Designing a minibinder against a DUF1572 family protein

A polar protein surface poses a difficult chemical problem. Its charges and amides already interact well with water, so a binder must compensate for the water it displaces. The site considered here, on a DUF1572 family protein from a Saprospiraceae bacterium, is largely helical and mixes acidic residues, lysines and asparagines with a phenylalanine.

The target sequence, which may be one domain of the protein, is: MGKDTHIIQEIVNEFRRRVIHESIQRIKTCLNMVDESKLWFRQNDEVNSIGNLILHLDGNARQWVFSGIGNVPDKRDRSSEFIPDQNITKDKLSFILNNLEDDLENFFSSTELGTLTDKRKVQVFEETGISILIHVIEHFSYHTGQITLLTKLFTGMPTNYYGGLNLDIYE

The starting minibinder, 82 residues long, is: SDELEREIGRAVIGLIRAMKNGNKSRERAEARALARLGVTRDQARRFAREYYGDDLDDEEVEQMVDRIMRRVERAAREEAAQ

This is the structural model for those sequences.
Amino acid sequence: MGKDTHIIQEIVNEFRRRVIHESIQRIKTCLNMVDESKLWFRQNDEVNSIGNLILHLDGNARQWVFSGIGNVPDKRDRSSEFIPDQNITKDKLSFILNNLEDDLENFFSSTELGTLTDKRKVQVFEETGISILIHVIEHFSYHTGQITLLTKLFTGMPTNYYGGLNLDIYE
Amino acid sequence: SDELEREIGRAVIGLIRAMKNGNKSRERAEARALARLGVTRDQARRFAREYYGDDLDDEEVEQMVDRIMRRVERAAREEAAQ
């Protein structure tokens, strides 16, 4: 395996870790904790609901990864991601997250990535493949933080992402 | 038989719930059980439809069934390789 191929694989492994194994799972935790009545609640017009944030993360990842790197036609309807839809249940949002998780795993296991240093068009931007992966990692972390905050506000309960681990070991 | 059908139904719904909760070890356990029970695509469809009701349309149910059957097939291959 060439030196560049190894580096690219490490970046992809980091994407899997941060987006698939951490952020998506944390969003599932939050989604399971909140009551159905809170999915589309917005404190005011400047705050996105948990449901809209999940739809937004799905649309962004599919556009930036699958279209931006994978040459899949870009069919994103971004504006619909910010319209509350009371007919979408927790189980439907879980279905959407599971589809995204599986499609991301399949994409990276089955797609020849080539070099990720050339720029390509995504949305209205020009980005390298590397910058696309970093953007999606950052974007998921940002909105997972928002979803986590909203979940704690609605429930008064901890999310326990590190449950069972002692992060304060000072030996 | 009715008992086998109930056992398959519990495992299909158990797999869907494990996927919802992000519980990978439970996912693998339910997929292995379904492989041993010989679940068919038609059975997976019926129980997925039962679980989701009107939350998913027919095309979306088929997508979930695809994901269920892929996990079952993977589990069957892993057992055969041992």
């Amino acid at each position: 395996m060439g030196k560049d191929t190894h580096i690219i694989q490490e970046i992809v492994n980091e994407f899997r870790r941060r987006v698939i194994h951490e952020s998506i799972q944390r969003i599932k935790t939050c989604l399971n904790m909140v009551d159905e009545s809170k999915l589309w609640f917005r404190q005011n017009d400047e705050v996105n609901s948990i449901g809209n944030l999940i739809l937004h993360l799905d649309g962004n990842a599919r556009q930036w990864v699958f279209s931006g790197i994978g040459n899949v036609p870009d069919k994103r309807d971004r504006s619909s991601e910010f319209i509350p839809d009371q007919n979408i249940t927790k189980d439907k949002l879980s279905f959407i997250l599971n589809n995204l998780e599986d499609d991301l795993e399949n994409f990276f296991s089955s797609t020849e990535l080539g070099t990720l240093t050339d720029k390509r068009k995504v949305q209205v931007f020009e980005e390298t493949g590397i910058s696309i992966l970093i953007h999606v990692i950052e974007h998921f972390s940002y909105h997972t933080g928002q979803i986590t905050l909203l979940t704690k506000l609605f429930t008064g309960m901890p999310t326990n992402y590190y449950g069972g681990l002692n992060l304060d070991i000072y030996e | 038989s009715d008992e086998l059908e109930r056992e398959i139904g519990r495992a299909v719904i158990g797999l869907i719930r494990a996927m919802k909760n992000g519980n990978k070890s439970r996912e693998r356990a339910e997929a292995r059980a379904l492989a041993r029970l010989g679940v068919t695509r038609d059975q997976a469809r019926r129980f997925a439809r039962e679980y989701y009701g009107d939350d998913l349309d027919d095309e979306e149910v088929e997508q979930m069934v695809d994901r269920i059957m892929r996990r079952v097939e993977r589990a069957a291959r892993e057992e055969a390789a041992q």

All structures and outcomes here are computed rather than measured, so every statement about binding is a prediction. Each candidate adds a mutation to the working design, the best binder found up to that point, and is compared with it.

Our calculations indicate that K20N favors complex formation. In helix 1 of the binder, Lys20 lies against target Asn32 and Ser94 and forms a salt bridge with target Asp91. Asn20 gives up that bridge, stays against Ser94, and gains a backbone hydrogen bond with Asn32 and a hydrogen bond to target Asn98. A short, neutral amide appears to suit these polar neighbors better than a long, charged chain. K20N enters the working design.

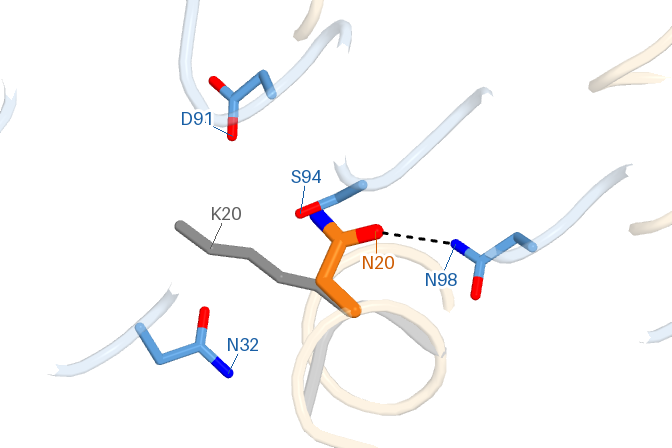
K20N, with the old side chain in gray, the new one in orange, and target Asn32, Asp91, Ser94 and Asn98 in blue. Only one of the repeated predictions is pictured each time, with dashes for its possible hydrogen bonds; only those that persist from model to model count as bonds in the text.

For the binder carrying Y51E, predicted association is strongly disfavored relative to the working design. Tyr51, in helix 3, rests against target Asp91 and hydrogen bonds to it. With glutamate here, the binder cannot be placed reliably on the target. The likely cause is the exchange of a ring for a negative charge beside another carboxylate. Tyr51 stays.

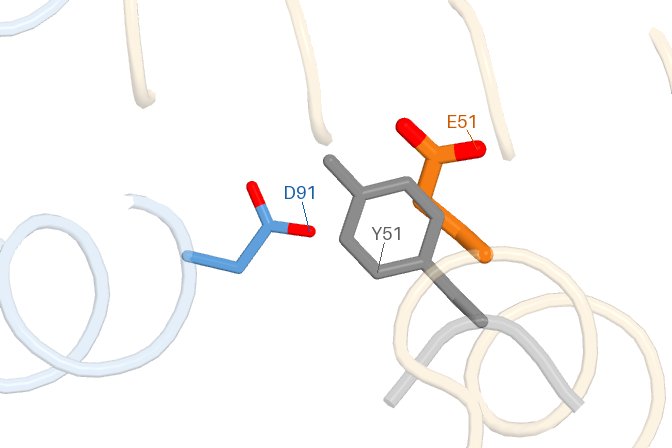
Y51E beside target Asp91.

The mutation R71L sends predicted affinity down. Arg71, in helix 4, forms a salt bridge with target Asp102, whereas leucine finds no lasting partner. Binder Asn21 and Arg67 gain contacts, but Met19, Asn20 and Leu56 lose some of theirs. The charge pair probably helps to seat the binder, and arginine is retained.

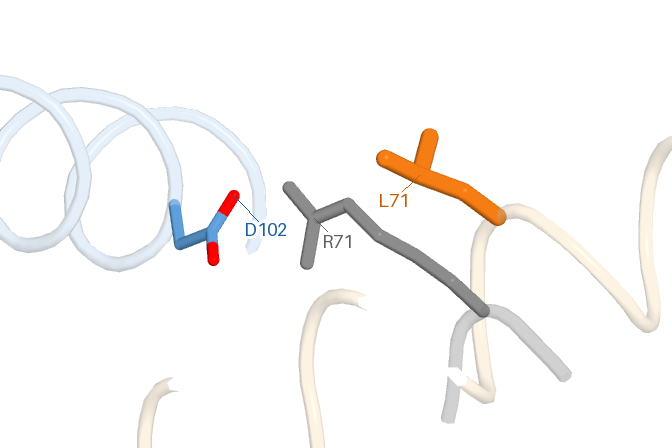
R71L beside target Asp102.

The calculations indicate that D55W strongly disfavors complex formation. Asp55, in a binder loop, touches and hydrogen bonds to target Thr89 while lying near the like charge of target Asp91. Tryptophan removes that possible repulsion, yet no dependable model of the complex emerges. The indole may be too bulky for this position, and the candidate is dropped.

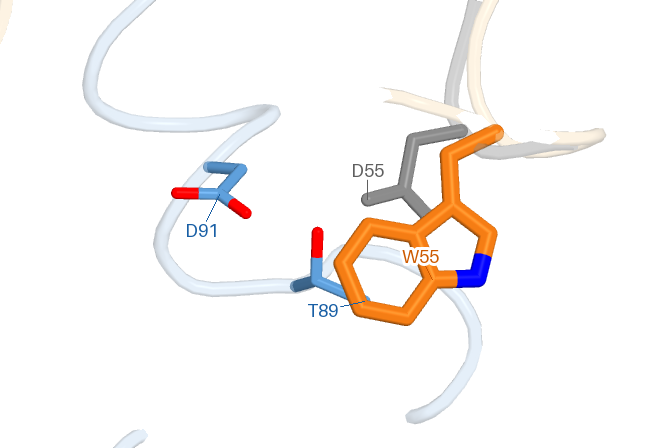
D55W laid onto the earlier design's pose, with target Thr89 and Asp91.

With R67E, modeled association is far less favorable than for the working design. Arg67, in helix 4, hydrogen bonds to target Asn99, lies against Asn99 and Asp102, and forms salt bridges with target Asp102 and Asp103. The glutamate variant has no well-defined bound position, plausibly because those aspartates repel it. The working design is unchanged.

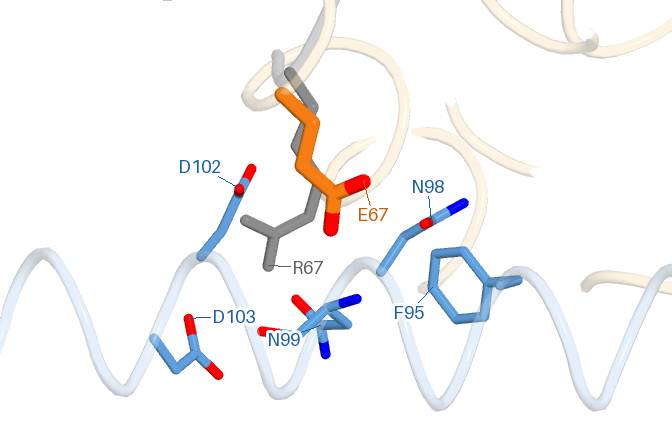
R67E with target Phe95, Asn98, Asn99, Asp102 and Asp103.

M19T takes predicted affinity sharply down. Met19, in helix 1, packs against target Asn98 and makes a backbone hydrogen bond with target Lys28. Threonine only grazes Asn98. Packing is also lost between binder Gln63 and target Phe95, and between binder Arg67 and target Asn99 and Asp102. A short, branched side chain seems unable to fill the space of methionine, which is kept.

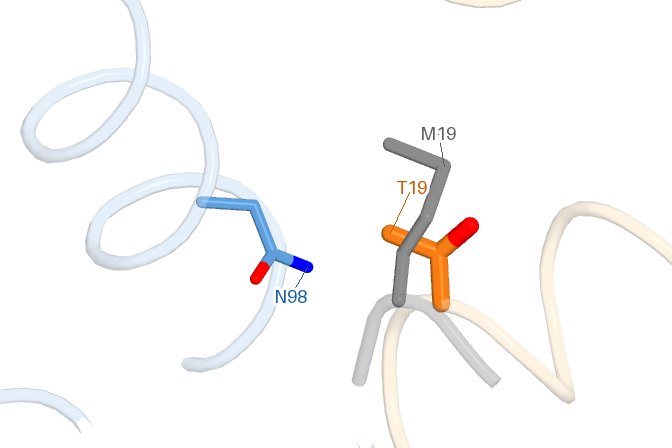
M19T beside target Asn98.

By our calculations, E60P greatly disfavors complex formation. Glu60, in helix 4, forms a salt bridge with target Lys92 and touches target Phe95; proline keeps only the latter contact. Elsewhere, among other shifts, binder Met19 loses its packing against target Asn98, and binder Glu27 approaches the like charge of target Glu101. Proline lacks the backbone amide hydrogen that a helix uses, so distortion of helix 4 could explain these distant changes. The mutation is discarded.

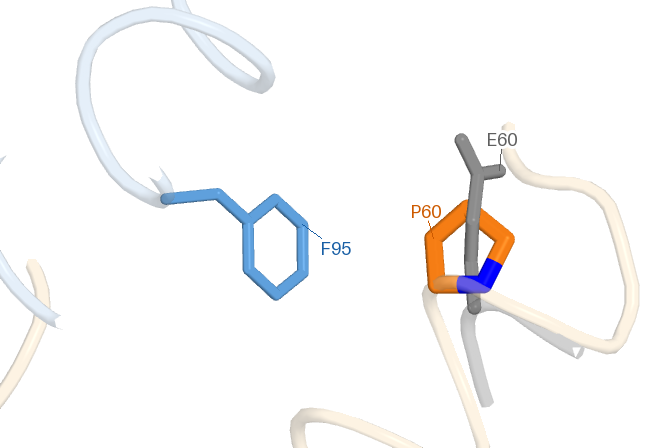
E60P with target Phe95, the old binder laid onto the new pose.

For the candidate carrying Q63K, association is predicted to be strongly disfavored. Gln63, in helix 4, lies against target Phe95 and hydrogen bonds to target Asn99. Lysine still reaches the ring but loses the hydrogen bond. Binder Arg67 also gives up its salt bridge with target Asp103 and gains packing against target Asn98, which binder Met19 loses. The neutral amide probably matches Asn99 better, and a lysine may repel Arg67 a turn away. Gln63 remains.

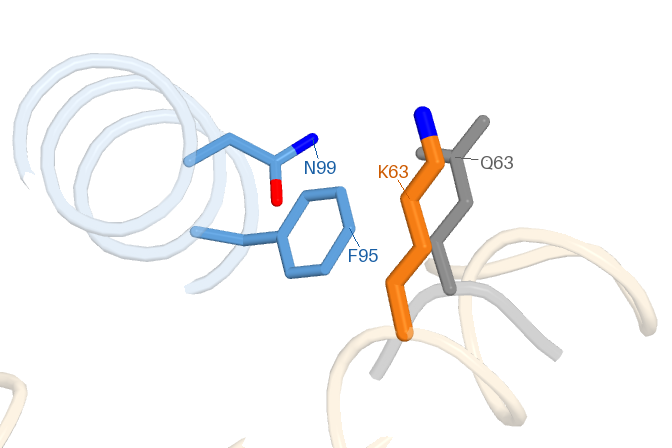
Q63K with target Phe95 and Asn99.

R67A moves predicted affinity up. Arginine's hydrogen bond to target Asn99, its packing, and its salt bridges with target Asp102 and Asp103 all disappear, leaving alanine in faint contact with Asp102. These contacts do not explain the gain. One possibility is that dehydrating and immobilizing this arginine costs more than its interactions repay. R67A joins K20N in the working design.

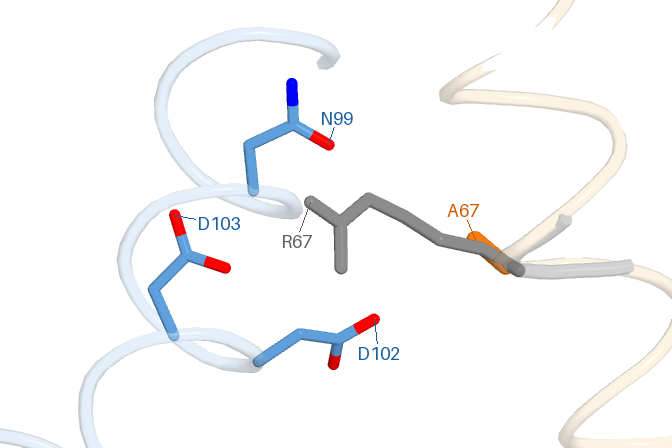
R67A with target Asn99, Asp102 and Asp103.

Our calculations indicate that M19N strongly disfavors complex formation. Like methionine, Asn19 packs against target Asn98, and it adds hydrogen bonding to that residue. However, its backbone hydrogen bond is with Asn98 instead of target Lys28, and the bonds from binder Asn20 and Asn21 to target Asn32 are lost or rearranged. Together with M19T, this suggests that position 19 needs a long nonpolar side chain more than extra hydrogen bonds. Met19 stays.

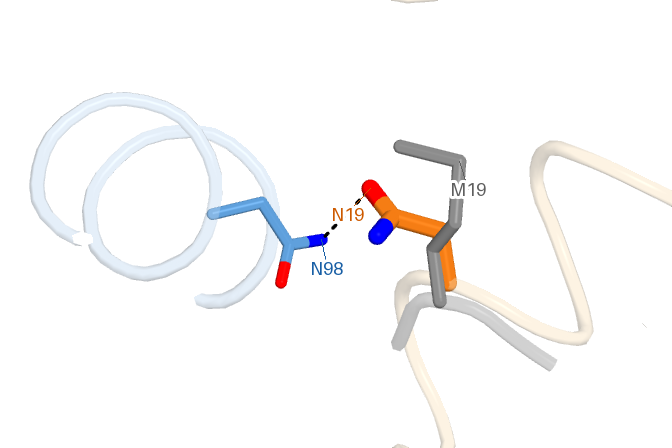
M19N beside target Asn98.

For the binder carrying N20F, computed association falls far below that of the working design. Asn20 sits among target Asn32, Ser94 and Asn98, but the phenylalanine variant yields no trustworthy bound structure. A large ring with no hydrogen-bonding groups presumably fits poorly among these polar residues. Asn20 is retained.

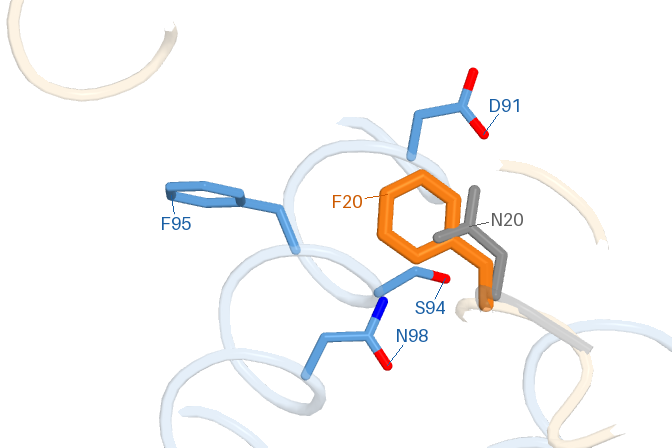
N20F laid onto the earlier design's pose, with target Asp91, Ser94, Phe95 and Asn98.

With R71I, predicted affinity goes steeply down. Isoleucine loses the salt bridge to target Asp102 and makes no persistent contact of its own. Binder Ala67 now rests against Asp102, while binder Asn20 loses its backbone hydrogen bond with target Asn32. As with leucine, the missing positive charge is the likely cause, and a side chain branched close to the backbone may also strain the helix. Arg71 remains.

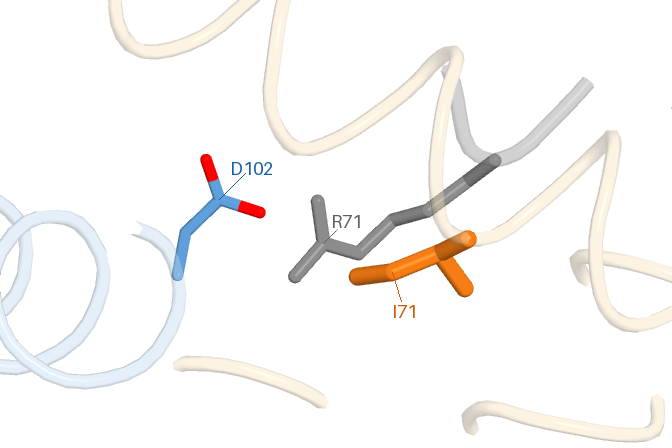
R71I beside target Asp102.

The calculations indicate that A67M favors complex formation. Where alanine scarcely reaches target Asp102, methionine lies across target Phe95, Asn98, Asn99 and Asp102. Binder Tyr52 also gains contact with Phe95. A flexible, uncharged chain appears to fill this space without the cost of burying a charge, an interpretation that also fits the arginine, glutamate and alanine results. Met67 is carried forward with Asn20.

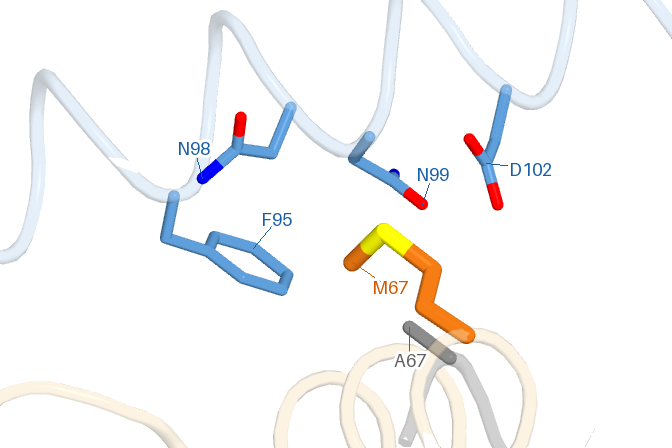
A67M with target Phe95, Asn98, Asn99 and Asp102.

When the binder carries L56R, predicted association is heavily disfavored. Leu56, in the binder loop, packs against target Lys92 and Phe95. Arginine instead lies against target Asp91 and forms a salt bridge with it. The wider interface shifts: binder Arg28 hydrogen bonds to target His21, binder Arg71 pairs with target Glu101, and binder Asn20 loses contacts with target Asn32 and Ser94. The new polar interactions apparently cannot replace the lost packing, and Leu56 is kept.

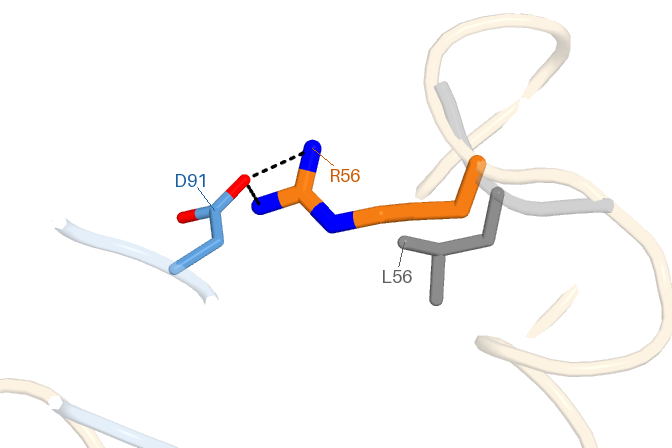
L56R with target Asp91, the old binder laid onto the new pose.

Y51F leaves predicted affinity about flat. Phenylalanine loses the hydrogen bond to target Asp91 but still rests against it. Because this mutation removes only the hydroxyl, it suggests that the ring supplies most of the benefit, consistent with Y51E. With no clear gain, the working design keeps Tyr51.

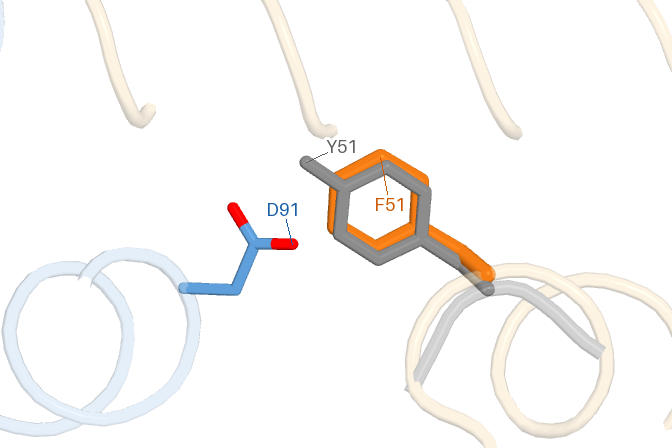
Y51F beside target Asp91.

By our calculations, E60K strongly disfavors complex formation. Glu60 pairs with target Lys92 and touches target Phe95, whereas the lysine variant settles into no reliable arrangement with the target. Repulsion between the new positive charge and Lys92 is a reasonable explanation. The candidate is set aside.

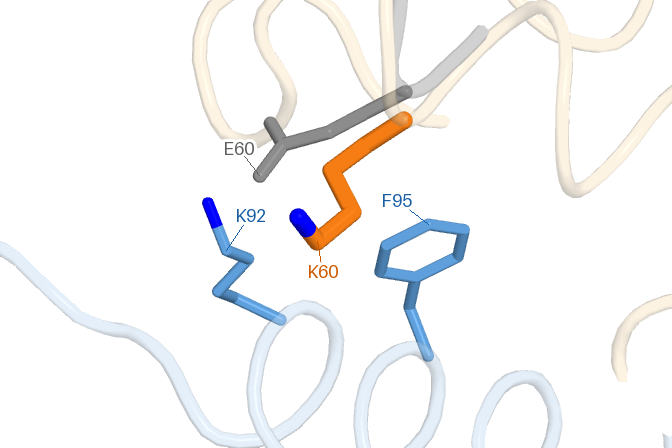
E60K laid onto the earlier design's pose, with target Lys92 and Phe95.

For the binder carrying E60M, predicted association is on par with the working design. Methionine forms no salt bridge but packs against target Lys92 and Phe95. The charge pair therefore seems replaceable by packing, which implies that proline and lysine do more than remove it. Glu60 stays.

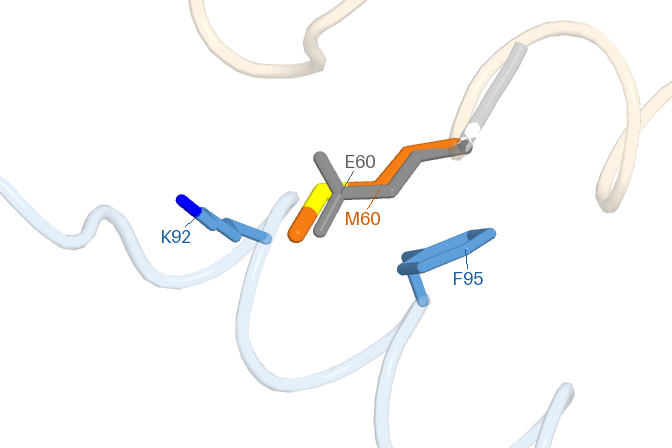
E60M with target Lys92 and Phe95.

D55A holds predicted affinity roughly level. In the working design, Asp55 keeps its contacts with target Thr89 and now also makes a backbone hydrogen bond with target Lys92. Alanine only brushes these residues. Relief of the repulsion from target Asp91 may offset the loss, and the tolerance of alanine points to bulk as the difficulty with D55W. The mutation is not adopted.

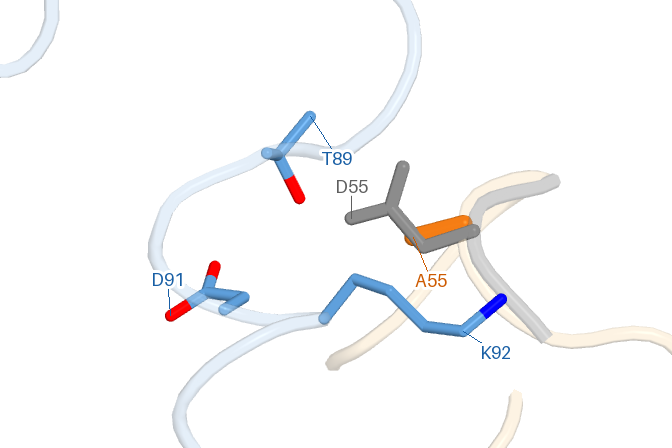
D55A with target Thr89, Asp91 and Lys92.

The best design overall carries K20N and R67M, the latter reached by way of alanine. It is predicted to bind far better than the starting design, and its interface is modeled with confidence.

Its sequence is: SDELEREIGRAVIGLIRAMNNGNKSRERAEARALARLGVTRDQARRFAREYYGDDLDDEEVEQMVDMIMRRVERAAREEAAQ

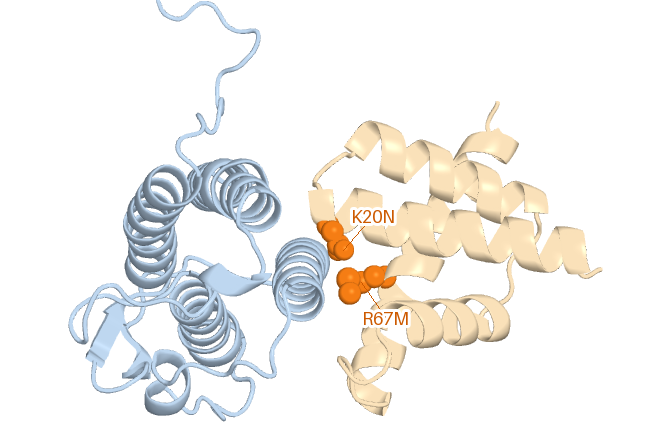
The whole final complex, with the target in pale blue, the binder in pale orange, and the side chains changed by K20N and R67M as orange spheres.

For this target, the predictions favor a binder that covers target Phe95 and Asn98 with largely uncharged side chains. Binder Tyr52, Leu56, Gln63, Met64 and Met67 gather around the ring, while Met19 and Met67 lie against the asparagine. Of the residues tried, methionine is preferred at binder positions 19 and 67, and leucine at 56. Neutral amides are favored at 20 and 63, where they hydrogen bond to target asparagines. Position 51 is best served by an aromatic ring against target Asp91, and position 71 by arginine opposite target Asp102. Position 60 accepts glutamate or methionine, and position 55 aspartate or alanine.

The predictions disfavor negative charge at binder positions 51 and 67, positive charge at 56, 60 and 63, and bulky rings at 20 and 55. They also argue against short polar residues at 19, proline at 60 and branched nonpolar residues at 71. Salt bridges have to be judged individually: the models prefer to keep the one at position 71, but favor uncharged side chains at 20 and 67.